# Designing a nanobody against the HicA toxin

HicA is the toxin of a bacterial toxin-antitoxin pair. Here we follow a 112-residue nanobody as mutations are tried against it, each candidate built on the best design so far, the current lead. The structures and outcomes are all model-based predictions, and none has been tested in the lab.

Target sequence: MSVQKRKRELLRLAQAICPAATIEHSGHHLQITIRGPNGSRKVFCASTAGDHRDTKNIKRDILGAARATGLIAVNNNDRT

Starting nanobody: EVQLVESGGGLVQAGGSLRLSCVASGITIGDDVMAWYRQPPGNERDWVATIVDDATVYADSVKGRFTVSRDNAKNTLYLQMNSLEPEDTATYYCWDSEADIWGQGTLVTVSS

This is the structural model for those sequences.
Amino acid sequence: MSVQKRKRELLRLAQAICPAATIEHSGHHLQITIRGPNGSRKVFCASTAGDHRDTKNIKRDILGAARATGLIAVNNNDRT
Amino acid sequence: EVQLVESGGGLVQAGGSLRLSCVASGITIGDDVMAWYRQPPGNERDWVATIVDDATVYADSVKGRFTVSRDNAKNTLYLQMNSLEPEDTATYYCWDSEADIWGQGTLVTVSS
């Protein structure tokens, strides 16, 4: 899988959570910027694909960044 | 083996409502990050809405009109679309991040 294809796939995941998310190729890493009301956060990952566990870690990191920046509410009772 | 099957599309007048369903088989959707996308005729596939855990996020163009939900007992993701506009005309696709798979899509046509 090319770096461009992986970049496109990861951006899709990030933008599904954070529409303003951007992704840049930086050295041996891809850098995902998550933006929310409380600022922005960067999520880093390898520029080459790992296995599906790598993808689960990236998804978790993106979700964590979305919560840290206030894009997604950090509470379980905000479901009502 | 693993499939997402969208349904509920059709022809609807502007101002109307429609509910789309995405039934998963071969996987349990649980708390997966899942999303709805749409592809207007002649355009790229655009993000519509995402459910992650119990939180939902929407594209600005659909906020207040569309609602994503899921029913884990039925292994189904829903998109409730209200106040539909002709610009909502598109093929709607369900996506599951865990399996990284797409459904075949369901066509929604909104007439003026």

The site of interest on HicA is largely helical, with adjoining loops. It mixes nonpolar residues, such as Leu13, Ala16, Ile17, Leu63, Leu71 and Ile72, with the charged Glu9, Arg12, Lys59 and Arg67.

The starting nanobody has no reliably predicted position on the toxin. Its binding loops are called CDR1, CDR2 and CDR3, and numbering runs sequentially along each chain, without an antibody scheme.

## 1. V33I

V33I, in CDR1, is likely a wash. Isoleucine adds one carbon to valine's branched, nonpolar side chain. The model cannot place either version with confidence, so there are no contacts to compare, and the starting design remains the current lead.

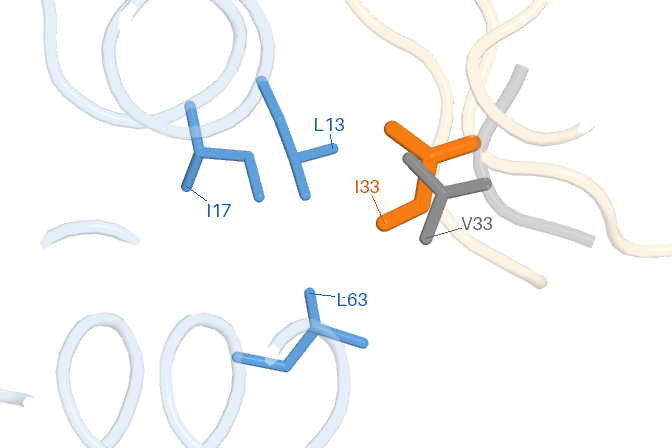
V33I with HicA's Leu13, Ile17 and Leu63, showing the old side chain in gray, the new one in orange and target residues in blue. Throughout, dashed lines are the polar contacts of just the one model drawn; only those that persist from model to model count as bonds in the text.

## 2. W95Y + D100R

For the W95Y + D100R variant, we'd expect binding to be weaker than the current lead's. These CDR3 mutations shrink an aromatic side chain and reverse a charge. With the pose still uncertain, we can't say which matters.

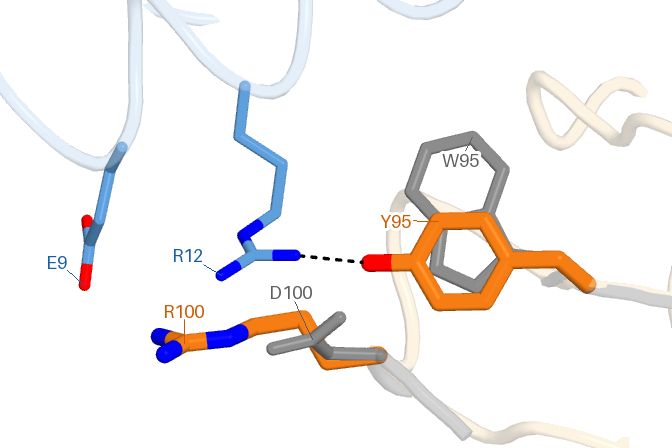
W95Y + D100R with HicA's Glu9 and Arg12, the old binder overlaid on the new pose.

## 3. D54T + V57T

Probably, D54T + V57T leaves the nanobody binding less tightly. CDR2 loses a negative charge at position 54 and trades a methyl group for a hydroxyl at 57. No dependable interface emerges to explain the result.

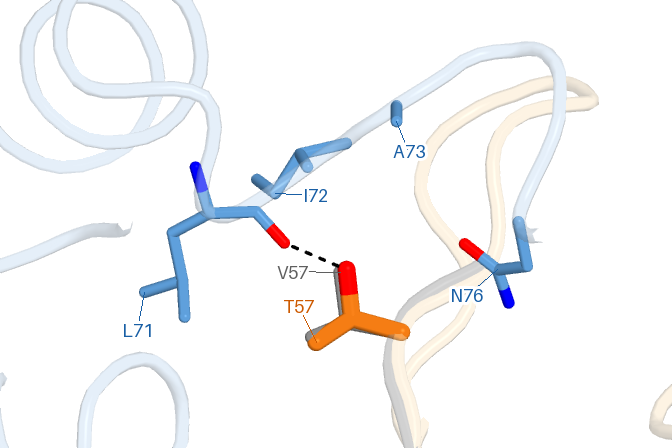
V57T with HicA's Leu71, Ile72, Ala73 and Asn76, the old binder overlaid on the new pose.

## 4. V33M + T50M

Think of V33M + T50M as a predicted downgrade to binding. Long, flexible methionines replace short, branched residues in CDR1 and CDR2. Flexible side chains generally cost more to hold in place, but the docking is too uncertain to show whether that applies here.

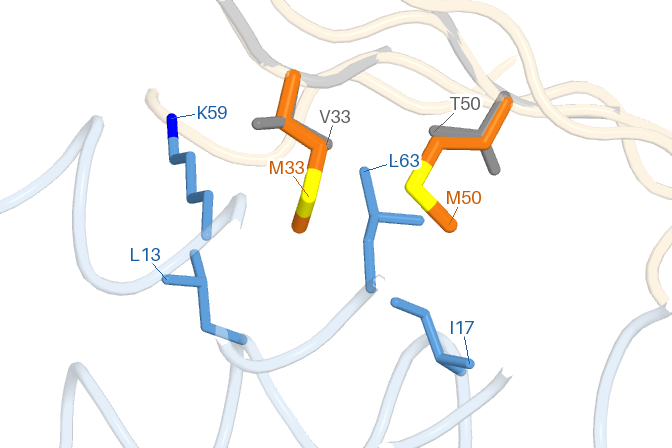
V33M + T50M with HicA's Leu13, Ile17, Lys59 and Leu63, the old binder overlaid on the new pose.

## 5. T50F + D54W

T50F + D54W is likely a setback. Two small polar residues in CDR2 become large aromatics. Such rings can bury plenty of surface when they fit, yet the nanobody still finds no convincing position.

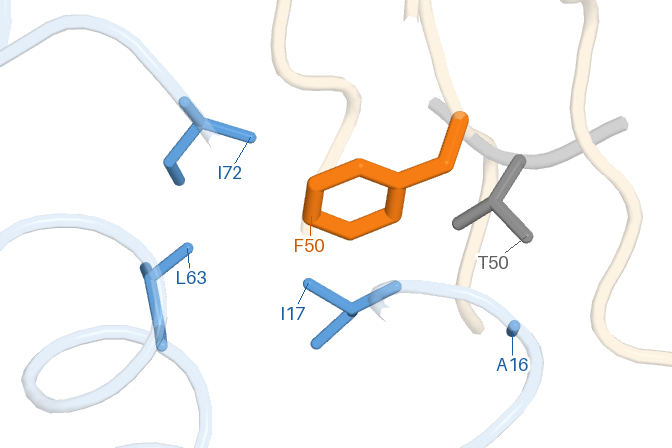
T50F with HicA's Ala16, Ile17, Leu63 and Ile72.

## 6. T50L + D53K

For T50L + D53K, we'd expect weaker binding than the current lead's. CDR2 gains a nonpolar side chain and swaps a negative charge for a positive one, again without a trustworthy pose. Every larger hydrophobic residue tried at position 50 has fared poorly, though always alongside another mutation.

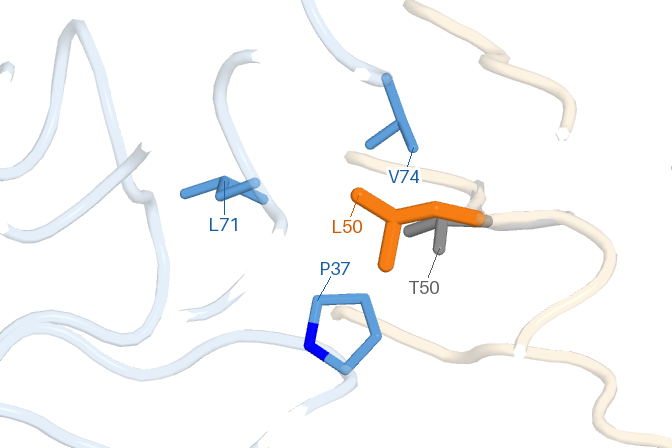
T50L with HicA's Pro37, Leu71 and Val74, the old binder overlaid on the new pose.

## 7. V52L

V52L probably loosens the nanobody's hold on HicA. Leucine lengthens this CDR2 side chain and moves its branch away from the backbone. There are no reliable contacts to interpret, but the result suggests that valine's compact shape suits the position.

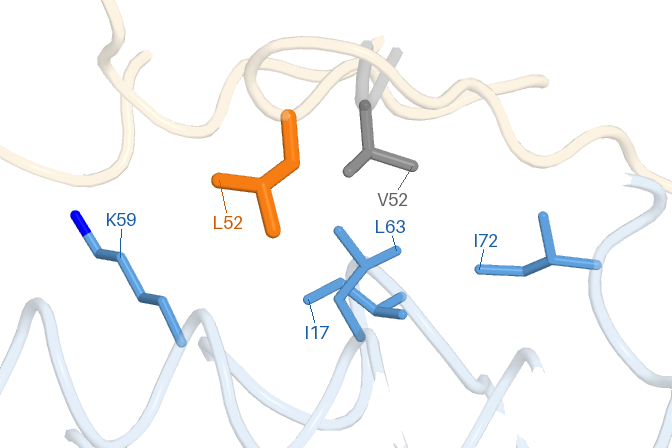
V52L with HicA's Ile17, Lys59, Leu63 and Ile72.

## 8. V57I

Think of V57I, in CDR2, as a predicted upgrade to binding. The model now settles on a pose, with the nanobody's Ile57 resting against HicA's Ile17 and Ile72. The extra carbon may help it span these nonpolar side chains, one on a helix and the other on a loop. This candidate becomes the current lead.

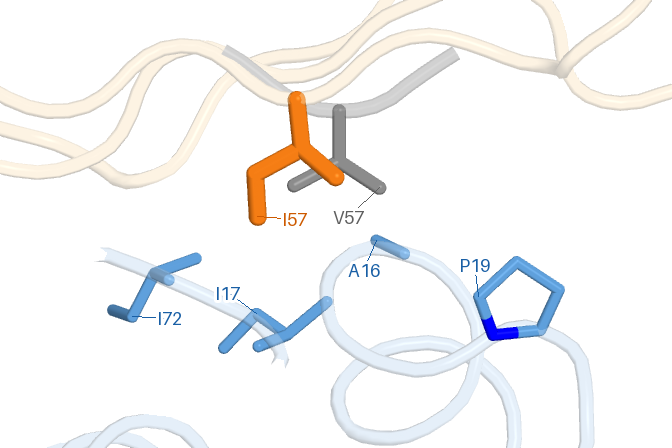
V57I with HicA's Ala16, Ile17, Pro19 and Ile72.

## 9. S97Y

S97Y, in CDR3, is likely a step backward. Serine only grazes the target's Leu13, whereas tyrosine packs against it. The nanobody's Val52 also picks up HicA's Ile17, and its Asp100 no longer sits near the similarly charged Glu9 on the toxin. These changes all look favorable, so the contacts don't explain the outcome. The current lead keeps Ser97.

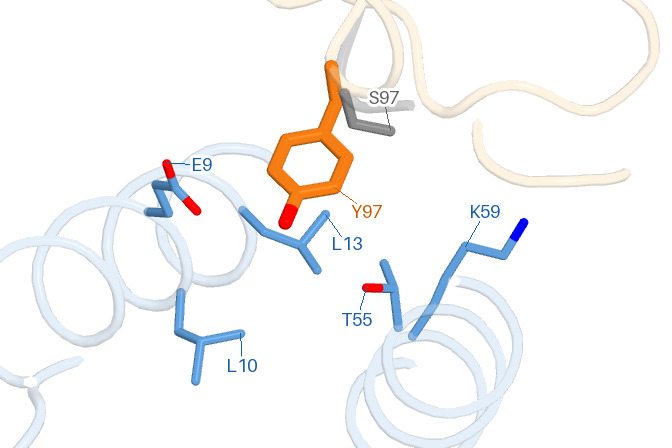
S97Y with HicA's Glu9, Leu10, Leu13, Thr55 and Lys59.

## 10. V33I + S97Y

For the V33I + S97Y variant, we'd expect binding to be stronger than the current lead's. The pose shifts. Where Val33 touched HicA's Leu13 and Lys59, Ile33 meets Ala16, Ile17 and Lys59. Tyr97 goes well beyond serine's light touch, lying against the target's Arg12, Leu13 and Ala16 and making a backbone hydrogen bond to Arg12.

Elsewhere, the nanobody's Ala55 and Ile57 gain contact with HicA's Ile72 and Leu71, respectively. Its Thr50 leaves the target's Ala16, and its Asp100 is again clear of Glu9.

Neither mutation helped alone, although V33I was tried before Ile57 arrived. This candidate differs from the previous one only at position 33, so isoleucine plausibly favors a pose that makes better use of the tyrosine. Both mutations carry forward.

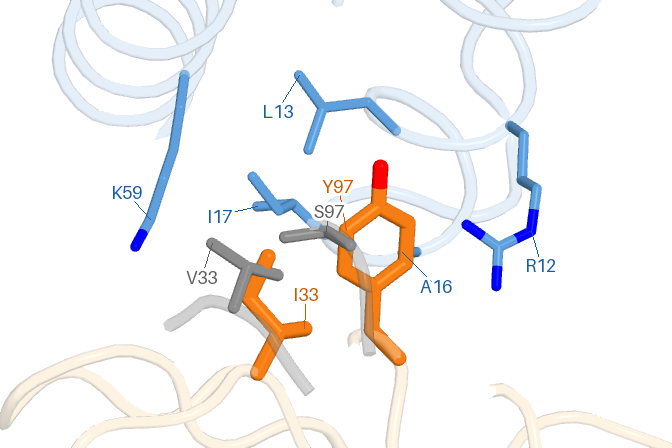
V33I + S97Y with HicA's Arg12, Leu13, Ala16, Ile17 and Lys59.

## 11. D32N + I33V

Probably, D32N + I33V leaves the nanobody binding far less tightly. Back to valine, position 33 loses HicA's Ala16 and Ile17 and keeps only Lys59. A new backbone hydrogen bond from the nanobody's Asp31 to that lysine apparently fails to compensate.

The lost packing is the natural suspect, since neither version of residue 32 makes steady contact with the target. Still, removing a charge from CDR1 could contribute. The current lead stands.

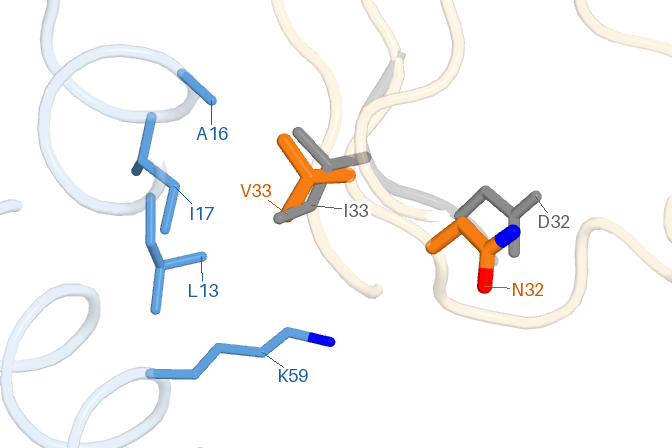
D32N + I33V with HicA's Leu13, Ala16, Ile17 and Lys59.

## 12. A55S + I57A

Think of A55S + I57A, both in CDR2, as a large predicted upgrade. Ser55 keeps alanine's contact with HicA's Ile72 and adds a hydrogen bond to Arg67, whose side chain is a good donor for a hydroxyl group. Ala57 gives up the target's Ile17 and Ile72 but retains Leu71, which now also meets the nanobody's framework residue Trp47.

Trimming position 57 may let that tryptophan approach, so bulk that helped earlier may be unnecessary in the shifted pose. We can't divide the credit between the two mutations, and both join the current lead.

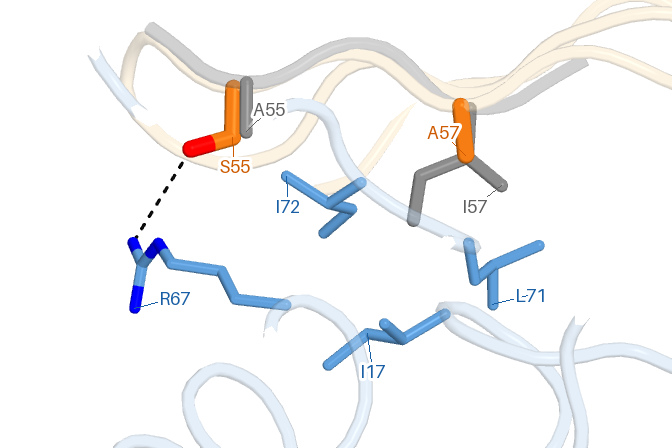
A55S + I57A with HicA's Ile17, Arg67, Leu71 and Ile72.

## 13. V52Y

V52Y is likely a major setback. In the current lead, Val52 nestles against HicA's Ile17 and Leu63. With tyrosine there, the model can no longer place the nanobody confidently. The ring may be too large for this spot, which would fit the earlier result with leucine. Valine stays.

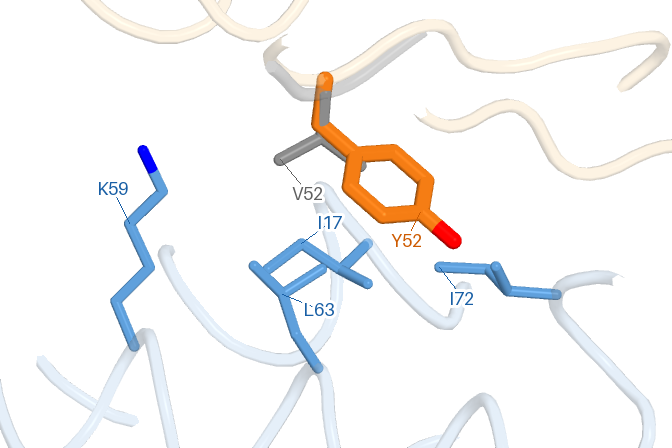
V52Y with HicA's Ile17, Lys59, Leu63 and Ile72, the variant overlaid on the earlier design's pose.

## 14. I33V + A57I

For I33V + A57I, we'd expect much weaker binding than the current lead's. Before the change, Ile33 touches HicA's Ala16 and Ile17, and Ala57 touches its Leu71. Afterward, the pose is unresolved. Val33 and Ile57 supported a defined pose in candidate 8, so their value appears to depend on the surrounding residues. Neither reversion is kept.

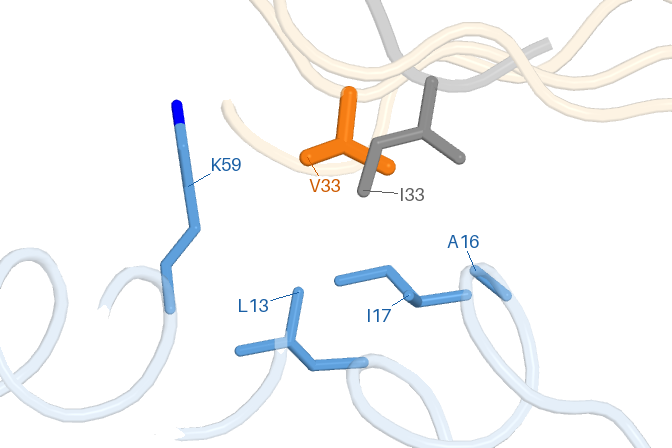
I33V with HicA's Leu13, Ala16, Ile17 and Lys59.

## 15. V52Y + A57V

V52Y + A57V probably leaves the nanobody with a far looser grip. Tyr52 keeps HicA's Leu63 but exchanges Ile17 for Lys59, while Val57 touches Ile72 as well as Leu71. The nanobody's Asp53 loses its salt bridge to Lys59, and its Trp47 loses Leu71.

In return, the nanobody's Glu98 pairs with Lys59, and its Thr50 hydrogen-bonds to the backbone of HicA's Ala16. The added bulk seems to trade good interactions for poorer ones, and the current lead is unchanged.

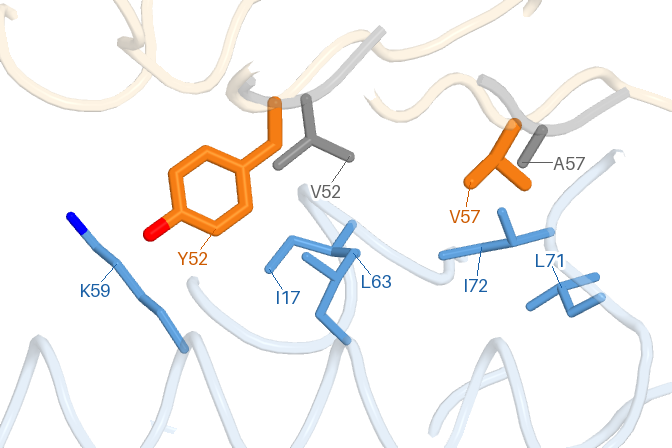
V52Y + A57V with HicA's Ile17, Lys59, Leu63, Leu71 and Ile72.

## 16. A57V

Think of A57V alone as a predicted downgrade. Valine again adds HicA's Ile72 to the Leu71 contact, the nanobody's Thr50 again bonds to the target's Ala16 backbone, and Trp47 again parts from Leu71. This supports the idea that alanine leaves room for the framework tryptophan in this pose. The drop is smaller than in the previous candidate, suggesting that Tyr52 did additional harm there. Alanine stays.

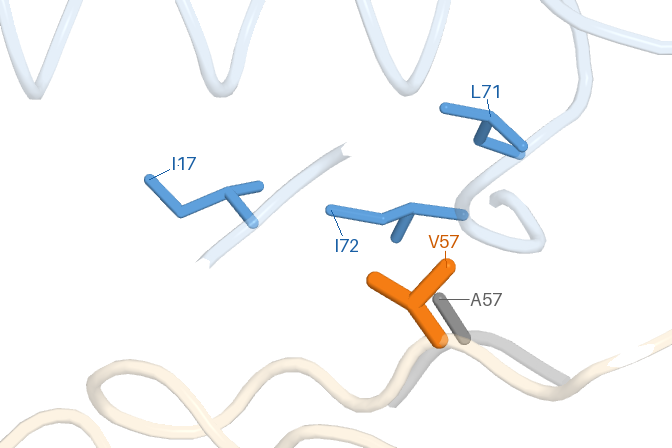
A57V with HicA's Ile17, Leu71 and Ile72.

## 17. S55P + Y97L

S55P + Y97L is likely a severe setback. The current lead uses Ser55 to engage HicA's Arg67 and Ile72, and Tyr97 to engage Arg12, Leu13 and Ala16, but this variant has no dependable pose. Proline removes a hydroxyl and constrains the CDR2 backbone, while leucine takes a broad ring out of CDR3. Either or both could be responsible, and neither is kept.

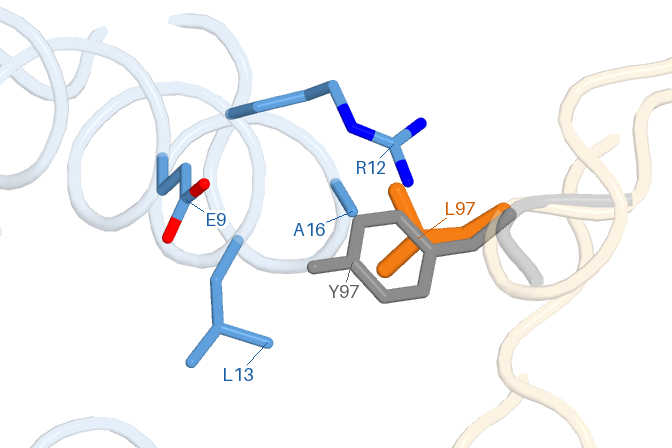
Y97L with HicA's Glu9, Arg12, Leu13 and Ala16, the variant overlaid on the earlier design's pose.

## The best design

Candidate 12 is the overall best, differing from the start by V33I + A55S + V57A + S97Y. It is predicted to bind far better than the starting nanobody, and its interface is modelled with confidence.

Final sequence: EVQLVESGGGLVQAGGSLRLSCVASGITIGDDIMAWYRQPPGNERDWVATIVDDSTAYADSVKGRFTVSRDNAKNTLYLQMNSLEPEDTATYYCWDYEADIWGQGTLVTVSS

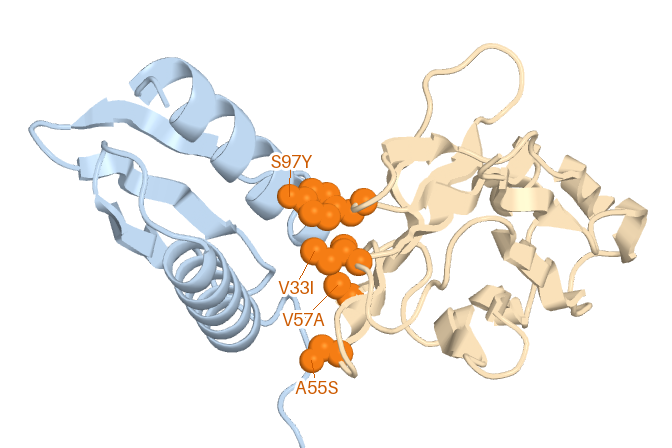
The whole final complex, with HicA in pale blue, the nanobody in pale orange and the side chains that differ from the start as orange spheres.

## What HicA wants from a binder

The predictions favor a closely fitted nonpolar center. On the nanobody, that means isoleucine at 33 against HicA's Ala16 and Ile17, and compact valine at 52 against Ile17 and Leu63. In CDR3, Trp95 covers the target's Ala16, while Tyr97 lies along Arg12, Leu13 and Ala16 and is favored when Ile33 accompanies it. In this pose, a small alanine at 57 appears to let framework Trp47, which also touches HicA's Pro19, reach Leu71.

Around that center, the favored design offers polar partners to the toxin's positive charges. The nanobody's Ser55 hydrogen-bonds to Arg67, and its Asp53 and Asp100 form salt bridges with Lys59 and Arg12, respectively.

The predictions argue against enlarging position 52, returning to valine at 33, or adding bulk back at 57 once this pose is established. They also disfavor larger hydrophobic residues at 50, positive charges at 53 or 100, and proline at 55 with leucine at 97, although those changes were only tried in pairs. Above all, they favor side chains that fit together, since an added contact can come at the cost of a better one nearby.